Scientist: The target is a restriction endonuclease type IV Mrr domain-containing protein from Campylobacterales.

Target sequence: MGVLFKLLRYVFFSKKRTMYAYRENKDSNNARHNKQKGDKYELQIVRHYKQQGYKVYPKGLKEGRRDKGIDIIAYKGKEALLIQCKNWERSQVKQEHLRIFLGDCTAYLEQNQKIFAKRSVRRVFVTSCENVDYGVKKFLEENDMEYKIIPYFA

Starting minibinder sequence: EDLSYLEDELAAAVQEIFDWFDRNVGRDATDAEVKAAVQKAIRYLYSRGISDDDAEVGFHYSMAYLEAQR

Backbone model:
């Protein structure tokens, strides 16, 4: 009761997001191709966690990837996962990408404290790039988050 | 509204919630009216015996649905 009540308070979003979606629709064929690849990868990761018993909300697919860094929210018992996934098969993820994601998670958790108060929250960054940047390795040693490599299977 | 990512029982309950929203929540709903509607949807999910984890997912679907209409 109390957790759901607090959730309701935090989820009223600005209508401004509709304007950003319209602007993106003017992009080239490459941007559309990259969006389709990102959407398919998010679905692959959704299935990956569903197969592990998580109840999954595909936030990026349902709400669009506007300025929010969380693509997937997954629940299993007292665990909650905040997940971002990047389908960058040949482009390494850099430390700044992880720093932005961690900041987005922190902001989301602060705005939704009571939703997650009874849950152990894990922050998971998922990428299809198999090469791991050294700066990323150092960042992971110092921060409470997980970094997973899952190949893209188109 | 794409519910294909949900298991059948939750998908059916969420579809009933969306149908209720269509009949009872106008596009000009105030924030208070949206809040009350989603609270009712969550109580409905629990009355169906839906687990806490599935109810959290159903909550996200409910909010996203109403936000898309405003």
């Amino acid at each position: 009761m109390g957790v759901l009540f607090k959730l309701l308070r935090y989820v009223f979003f600005s209508k401004k997001r509709t304007m950003y979606a319209y602007r993106e629709n003017k992009d080239s064929n490459n941007a559309r191709h990259n969006k389709q690849k990102g959407d398919k990868y998010e679905l692959q990761i959704v299935r990956h966690y569903k197969q592990q018993g998580y109840k999954v909300y595909p936030k990026g697919l349902k709400e669009g990837r506007r300025d929010k860094g969380i693509d997937i929210i997954a629940y299993k018992g007292k665990e909650a996962l905040l997940i971002q996934c990047k389908n960058w098969e040949r482009s390494q993820v850099k430390q700044e990408h992880l720093r932005i994601f961690l900041g987005d998670c922190t902001a989301y958790l602060e705005q939704n404290q009571k939703i997650f108060a009874k849950r152990s929250v894990r922050r998971v960054f998922v990428t299809s790039c198999e090469n791991v940047d050294y700066g990323v390795k150092k960042f992971l040693e110092e921060n409470d988050m997980e970094y997973k490599i899952i190949p893209y299977f188109a | 509204e794409d519910l294909s990512y949900l298991e059948d029982e939750l998908a059916a309950a969420v579809q009933e919630i969306f149908d209720w929203f269509d009949r009872n929540v106008g596009r000009d709903a105030t924030d208070a009216e949206v809040k009350a509607a989603v609270q009712k949807a969550i109580r409905y999910l629990y009355s169906r015996g839906i687990s806490d984890d599935d109810a959290e997912v159903g909550f996200h679907y409910s909010m996203a649905y109403l936000e898309a209409q405003r």

Colleague: All structures and binding effects here are computed predictions, with no experimental measurements behind them.

Scientist: The first round changes binder glutamate 7 to valine, in a loop where the glutamate only grazes target Lys55. Is the variant predicted to bind more tightly than the starting design?

Colleague: No, predicted binding is far weaker, and the binder has no reliable placement on the target. So slight a contact doesn't explain that, though the loop may need a polar side chain here.

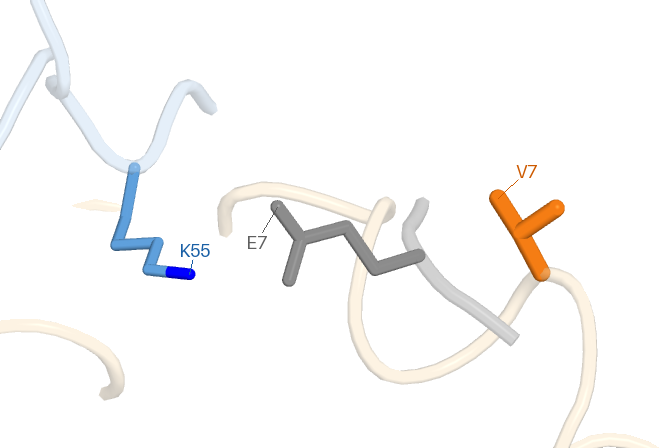
Binder glutamate 7 to valine near target Lys55, overlaid on the earlier pose, with the old side chain gray, the new one orange and target residues blue. Here and below, any dashes link polar atoms that lie close in one sampled model; a bond that most other predictions lack is treated as absent in the text.

Scientist: How does glutamate 67 to tryptophan compare with the start in predicted affinity? The glutamate, in the binder's third helix, has no lasting target contact.

Colleague: It falls far short, and the binding arrangement becomes uncertain. No lost contact accounts for this; perhaps the bulky ring is hard to accommodate.

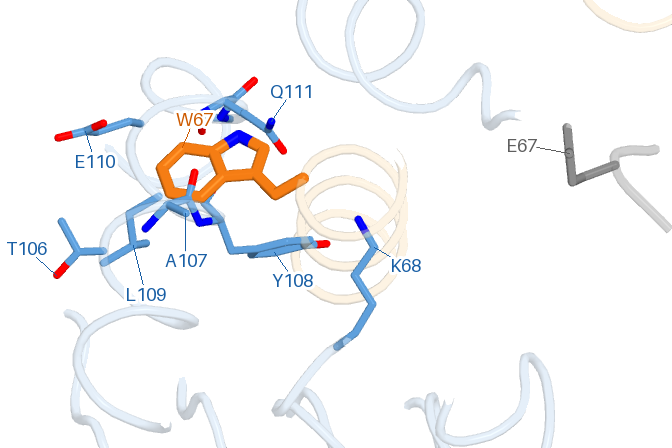
Binder glutamate 67 to tryptophan, overlaid on the earlier pose, with target residues including Tyr108 and Asn112.

Scientist: In the same helix, binder Tyr61 rests against target Tyr57, Pro58 and Lys62. Gain, loss or no change from tyrosine 61 to serine?

Colleague: A large predicted loss, with no dependable model of the complex. Serine keeps a hydroxyl but is probably too small to cover the surface the ring covers.

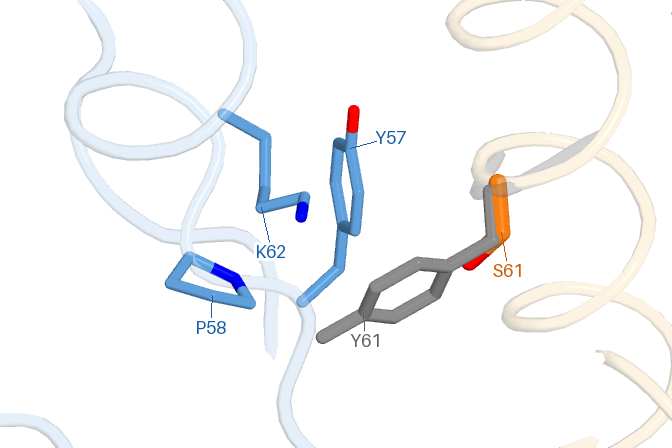
Binder tyrosine 61 to serine, overlaid on the earlier pose beside target Tyr57, Pro58 and Lys62.

Scientist: Asp31, in the binder's second helix, just brushes target Phe12. Would dropping aspartate 31 to tyrosine from the panel mean missing a better binder?

Colleague: No, predicted binding declines, so the starting design remains the current lead. The variant's placement is uncertain, and the contacts offer no clear cause.

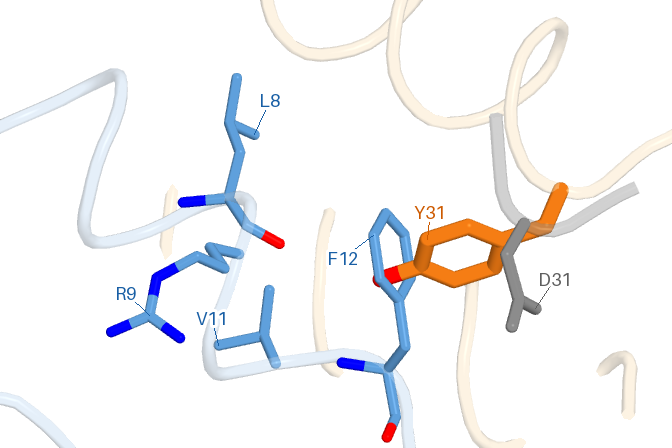
Binder aspartate 31 to tyrosine, overlaid on the earlier pose near target Leu8, Arg9, Val11 and Phe12.

Scientist: Back in the third helix, binder Glu56 lies against target Tyr75. Does glutamate 56 to alanine help or hurt?

Colleague: It helps greatly in the prediction and is carried forward. The binder shifts, Ala56 touches target Tyr75 and Ile115, and binder His60 also reaches Ile115. A small, helix-friendly methyl group probably lets the helix settle against this largely nonpolar patch better than a long, charged side chain does.

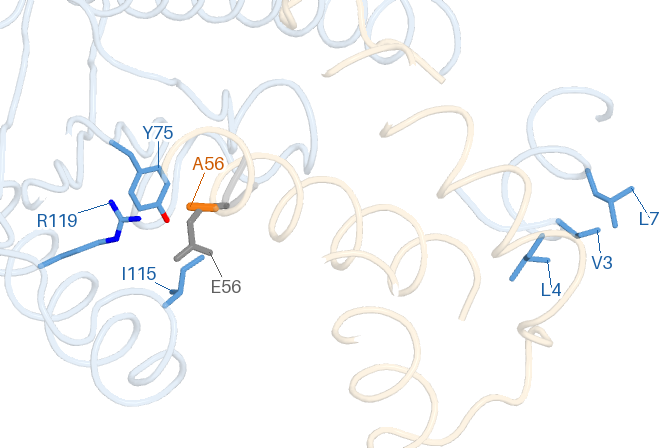
Binder glutamate 56 to alanine, with target residues including Tyr75, Ile115 and Arg119.

Scientist: This round pairs glutamate 1 to methionine with phenylalanine 59 to tyrosine. Glu1, in the binder's opening loop, forms a salt bridge with target Lys62, and Phe59, in its third helix, touches target Ile115. Is binding expected to be tighter than the current lead's?

Colleague: Yes, it is predicted to be tighter, and both replacements stay. Met1 trades the salt bridge for packing against Lys62, Tyr59 keeps the Ile115 contact, and binder Tyr5 loses touch with target Pro58. Methionine may suit the lysine's hydrocarbon stem, but neither replacement can be credited alone.

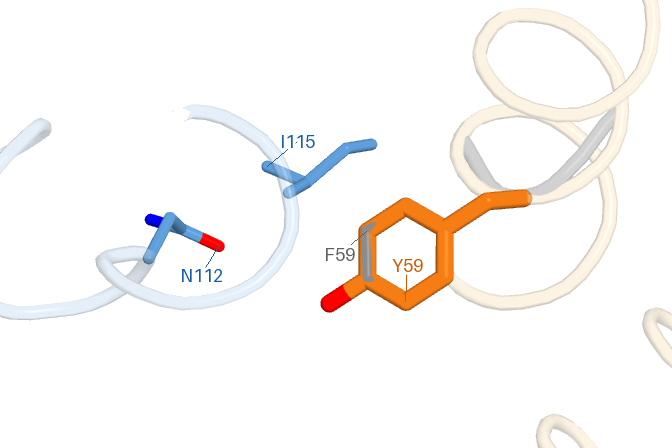
Binder phenylalanine 59 to tyrosine beside target Asn112 and Ile115.

Scientist: Binder Tyr5, in the opening loop, now touches target Leu43 and Lys62, with a backbone hydrogen bond to target Lys50. How does tyrosine 5 to leucine compare with the current lead?

Colleague: It outperforms it in predicted affinity and takes over. Leu5 keeps the hydrogen bond and sits against target Leu43 and Pro58, while binder Tyr61 also regains Pro58. The more compact hydrophobic side chain seems to fit this nonpolar spot better.

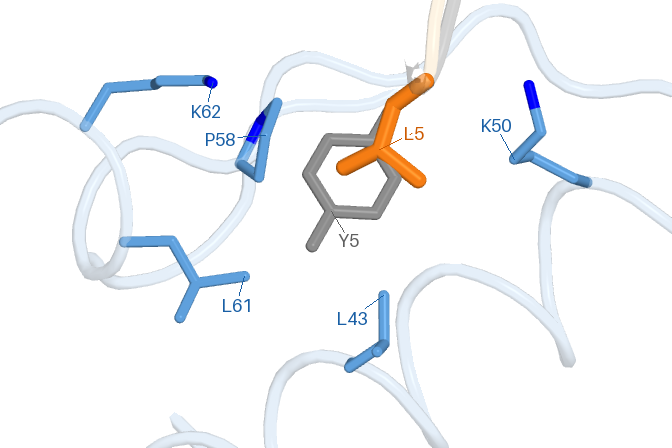
Binder tyrosine 5 to leucine among target Leu43, Lys50, Pro58, Leu61 and Lys62.

Scientist: Ala41, in the binder's second helix, makes no consistent target contact. Gain, loss or no change from alanine 41 to glycine?

Colleague: Essentially no predicted change, so alanine stays. Glycine doesn't engage the target either, and its usual tendency to loosen helices has no evident cost here.

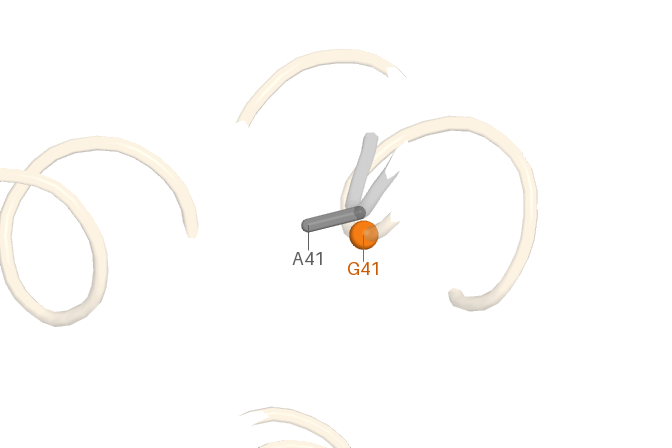
Binder alanine 41 to glycine, with no target residue close enough to draw.

Scientist: Binder Tyr61 again touches target Tyr57, Pro58 and Lys62. If I leave out tyrosine 61 to phenylalanine, am I missing a better binder?

Colleague: No, modelled binding declines. Phe61 keeps Tyr57 and Lys62 but loses Pro58. Together with the serine result, this suggests that the ring supplies the packing and the hydroxyl helps position it.

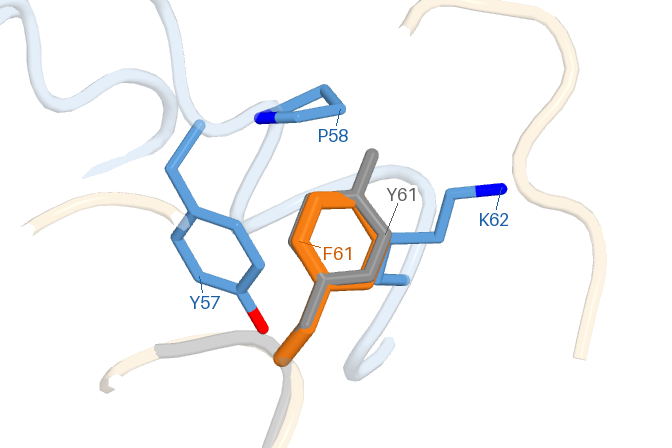
Binder tyrosine 61 to phenylalanine beside target Tyr57, Pro58 and Lys62.

Scientist: Val57, in the binder's third helix, nestles against the target's strand residues Lys55, Val56 and Tyr75. Does valine 57 to glutamate help or hurt?

Colleague: It hurts predicted binding badly, leaving no trustworthy bound arrangement. Pressing a carboxylate into this closely packed site would probably strip away its water without adequate compensation.

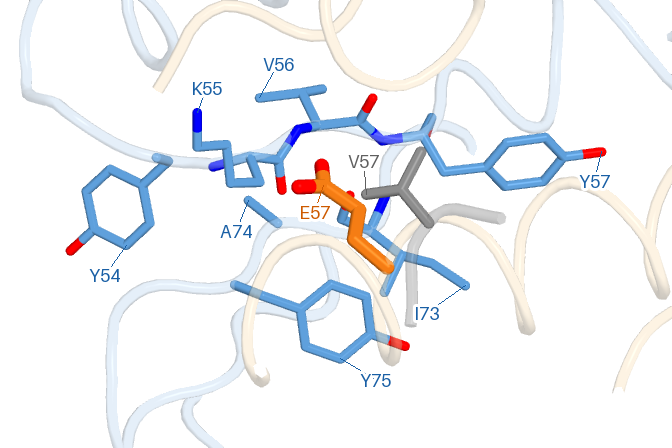
Binder valine 57 to glutamate, overlaid on the earlier pose, with target residues including Lys55, Val56 and Tyr75.

Scientist: A helical turn along, binder His60 touches target Tyr57, Tyr75 and Ile115 and hydrogen-bonds to Tyr75. Does histidine 60 to phenylalanine give tighter predicted binding than the current lead?

Colleague: No, it is predicted to be far weaker. Phe60 keeps those neighbours and adds target Ile73, but the hydrogen bond disappears, and binder Val57 loses Tyr75. Histidine's polar ring apparently provides something that extra hydrophobic contact cannot replace.

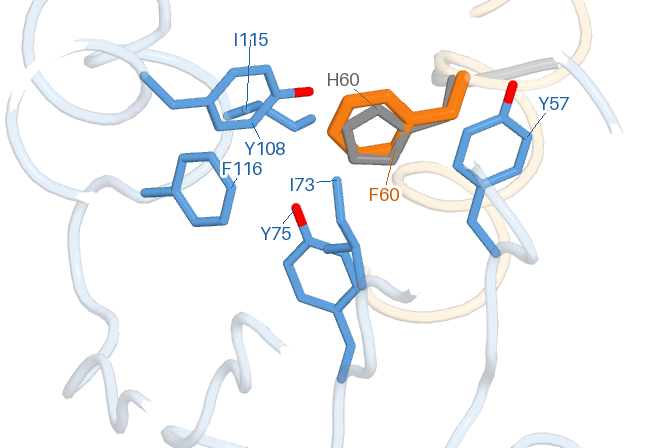
Binder histidine 60 to phenylalanine, with target residues including Tyr57, Ile73, Tyr75 and Ile115.

Scientist: Binder Ala56 sits against target Tyr75 and Ile115. How does alanine 56 to tyrosine compare with the current lead?

Colleague: It falls short in computed affinity. Tyr56 keeps both contacts and reaches target Arg119, which also gains a salt bridge with binder Asp52, but binder Val57 loses Tyr75. Since alanine beats both glutamate and tyrosine, a larger side chain probably keeps the helix from seating well.

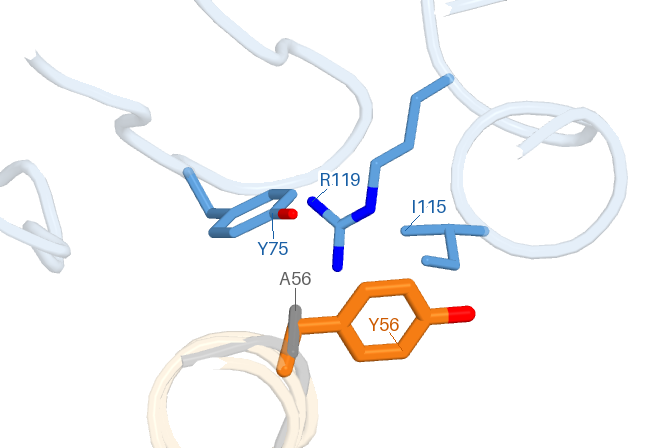
Binder alanine 56 to tyrosine beside target Tyr75, Ile115 and Arg119.

Scientist: Asp53, early in the binder's third helix, touches target Lys55, Tyr75 and Lys76. It also hydrogen-bonds to the backbone of target Gly77 and forms a salt bridge with target Arg119. Gain, loss or no change from aspartate 53 to leucine?

Colleague: A predicted loss. Leucine retains the packing but makes neither polar interaction. Binder Ala56 also loses target Ile115, and binder Val57 loses target Tyr75, so the carboxylate likely anchors this end of the helix.

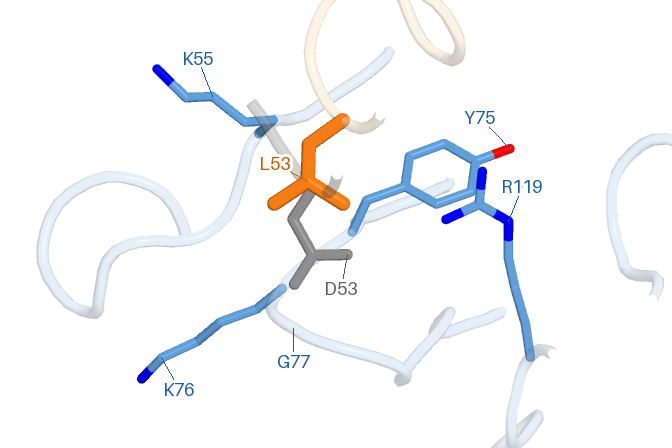
Binder aspartate 53 to leucine among target Lys55, Tyr75, Lys76, Gly77 and Arg119.

Scientist: Next, aspartate 54 to glutamate comes with tyrosine 61 to phenylalanine. In the binder's third helix, Asp54 lies against target Lys55 in a salt bridge, and Tyr61 meets target Tyr57, Pro58 and Lys62. Would skipping this pair cost me a better binder?

Colleague: No, predicted binding drops sharply. Both positions keep their packing, but the salt bridge goes, and binder Met1 loses Lys62. Phe61 alone costs less, which suggests that the longer acid adds to the damage, perhaps by misplacing its charge.

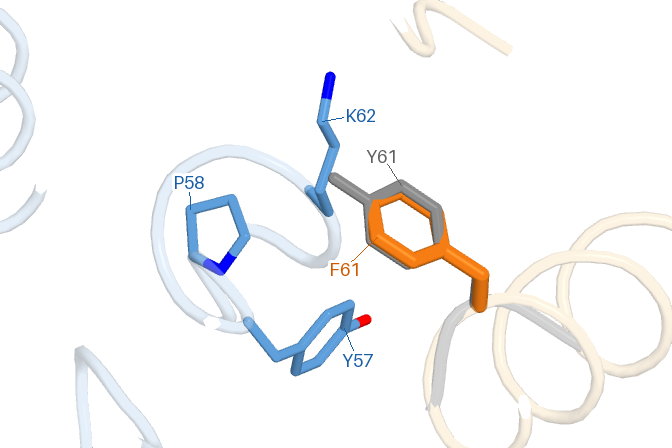
Binder tyrosine 61 to phenylalanine in the paired variant, beside target Tyr57, Pro58 and Lys62.

Scientist: Returning to binder Val57, against target Lys55, Val56 and Tyr75, does valine 57 to methionine help or hurt?

Colleague: It hurts modelled binding greatly. Met57 keeps Lys55 and Val56 but exchanges target Tyr75 for target Tyr57. Binder Asp53 loses target Lys76 and binder Tyr61 loses target Pro58, although binder Tyr59 gains a hydrogen bond to target Asn112. With glutamate also faring badly, the site seems to need valine's short, branched shape as well as its nonpolar character.

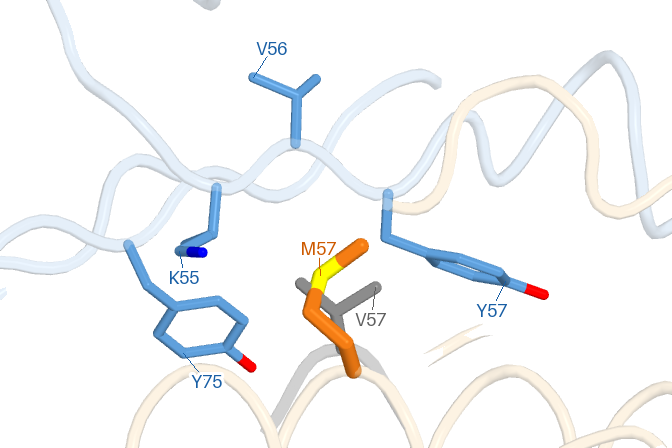
Binder valine 57 to methionine beside target Lys55, Val56, Tyr57 and Tyr75.

Scientist: Arg70, at the binder's tail, has no persistent target contact. Is the arginine 70 to lysine variant expected to bind more tightly than the current lead?

Colleague: No, predicted binding is essentially unchanged, and arginine stays. Lysine keeps the positive charge and likewise finds no steady partner.

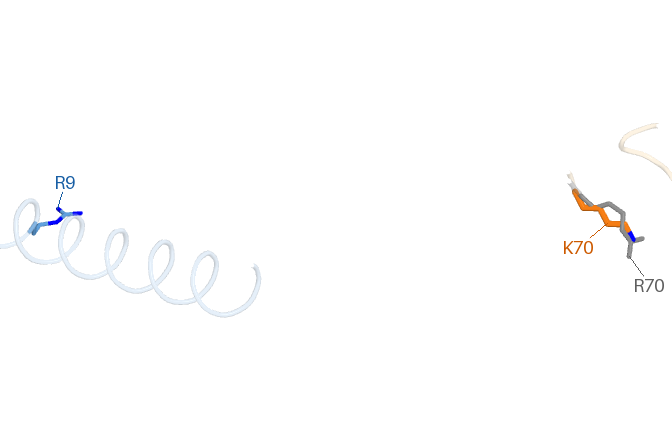
Binder arginine 70 to lysine near target Arg9.

Scientist: Arg48, in the binder's second helix, also lacks a regular partner on the target. How does arginine 48 to lysine compare?

Colleague: It closely matches the current lead in predicted affinity and isn't adopted. Lys48 makes no stable contact either, so the interface probably feels little of this conservative replacement.

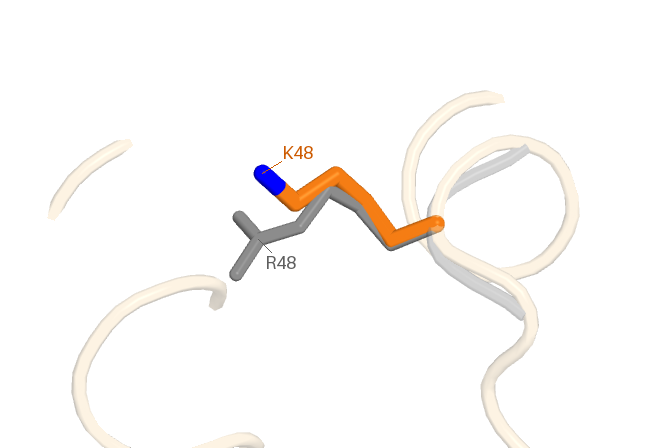
Binder arginine 48 to lysine, with no target residue near enough to show.

Scientist: In the current lead, binder Glu7 sits in its loop without a steady target contact. Gain, loss or no change from glutamate 7 to aspartate?

Colleague: No appreciable predicted change, so glutamate stays. Asp7 forms a salt bridge with target Lys55, but such pairs often add little when exposed to water. Given valine's poor showing in the starting design, this loop may simply prefer an acidic or polar residue.

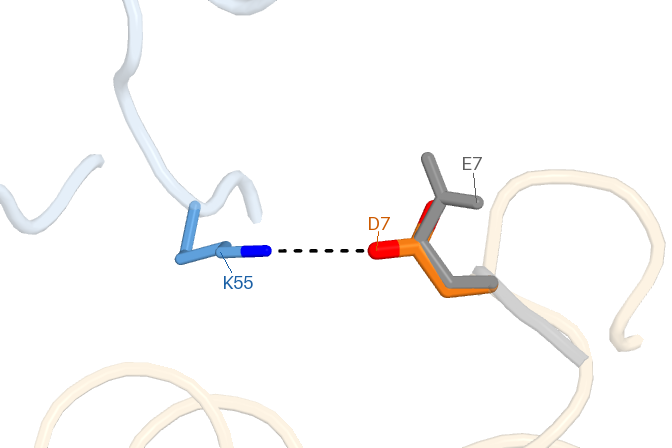
Binder glutamate 7 to aspartate beside target Lys55.

Scientist: Which design ranks best overall?

Colleague: The one combining glutamate 1 to methionine, tyrosine 5 to leucine, glutamate 56 to alanine and phenylalanine 59 to tyrosine. It is predicted to bind far better than the start, with a confidently modelled interface.

Its sequence is: MDLSLLEDELAAAVQEIFDWFDRNVGRDATDAEVKAAVQKAIRYLYSRGISDDDAAVGYHYSMAYLEAQR

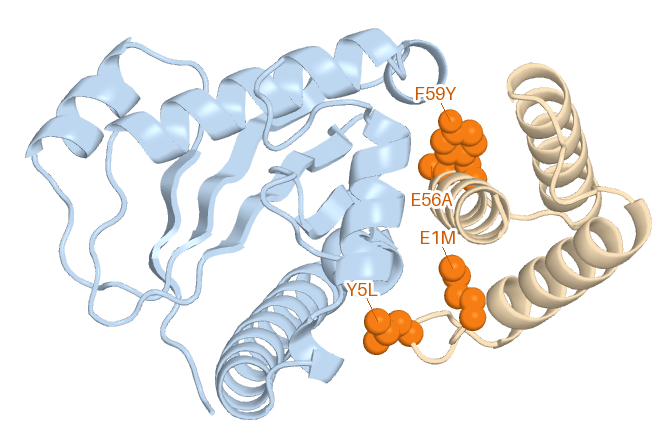
The whole final complex, with the target pale blue, the binder pale orange and side chains that differ from the start as orange spheres.

Scientist: So what does this target want from a binder?

Colleague: The predictions favor a third helix seated closely on the target strands bearing Lys55, Tyr57 and Tyr75. At one end, they favor short acids: binder Asp53 for target Gly77 and Arg119, and probably binder Asp54 for target Lys55. In the middle, the binder does best with a tiny Ala56 and a compact, branched Val57. Further along, rings with polar groups are preferred, with binder His60 hydrogen-bonding to target Tyr75 and binder Tyr61 covering target Tyr57, Pro58 and Lys62.

In the binder's opening loop, they favor an aliphatic Leu5 against target Leu43 and Pro58, and either acid over valine at position 7. Binder Met1 and Tyr59 are supported only as a pair.

They argue against bulk at binder position 56, length or charge at 57, losing the ring at 61, and removing the polar groups at 53, 60 or 61. Large aromatics at 31 and 67 also fare poorly, for unclear reasons. Extra contacts alone are a poor guide, since every variant that loses the contact between binder Val57 and target Tyr75 has weaker predicted binding, whatever it gains elsewhere.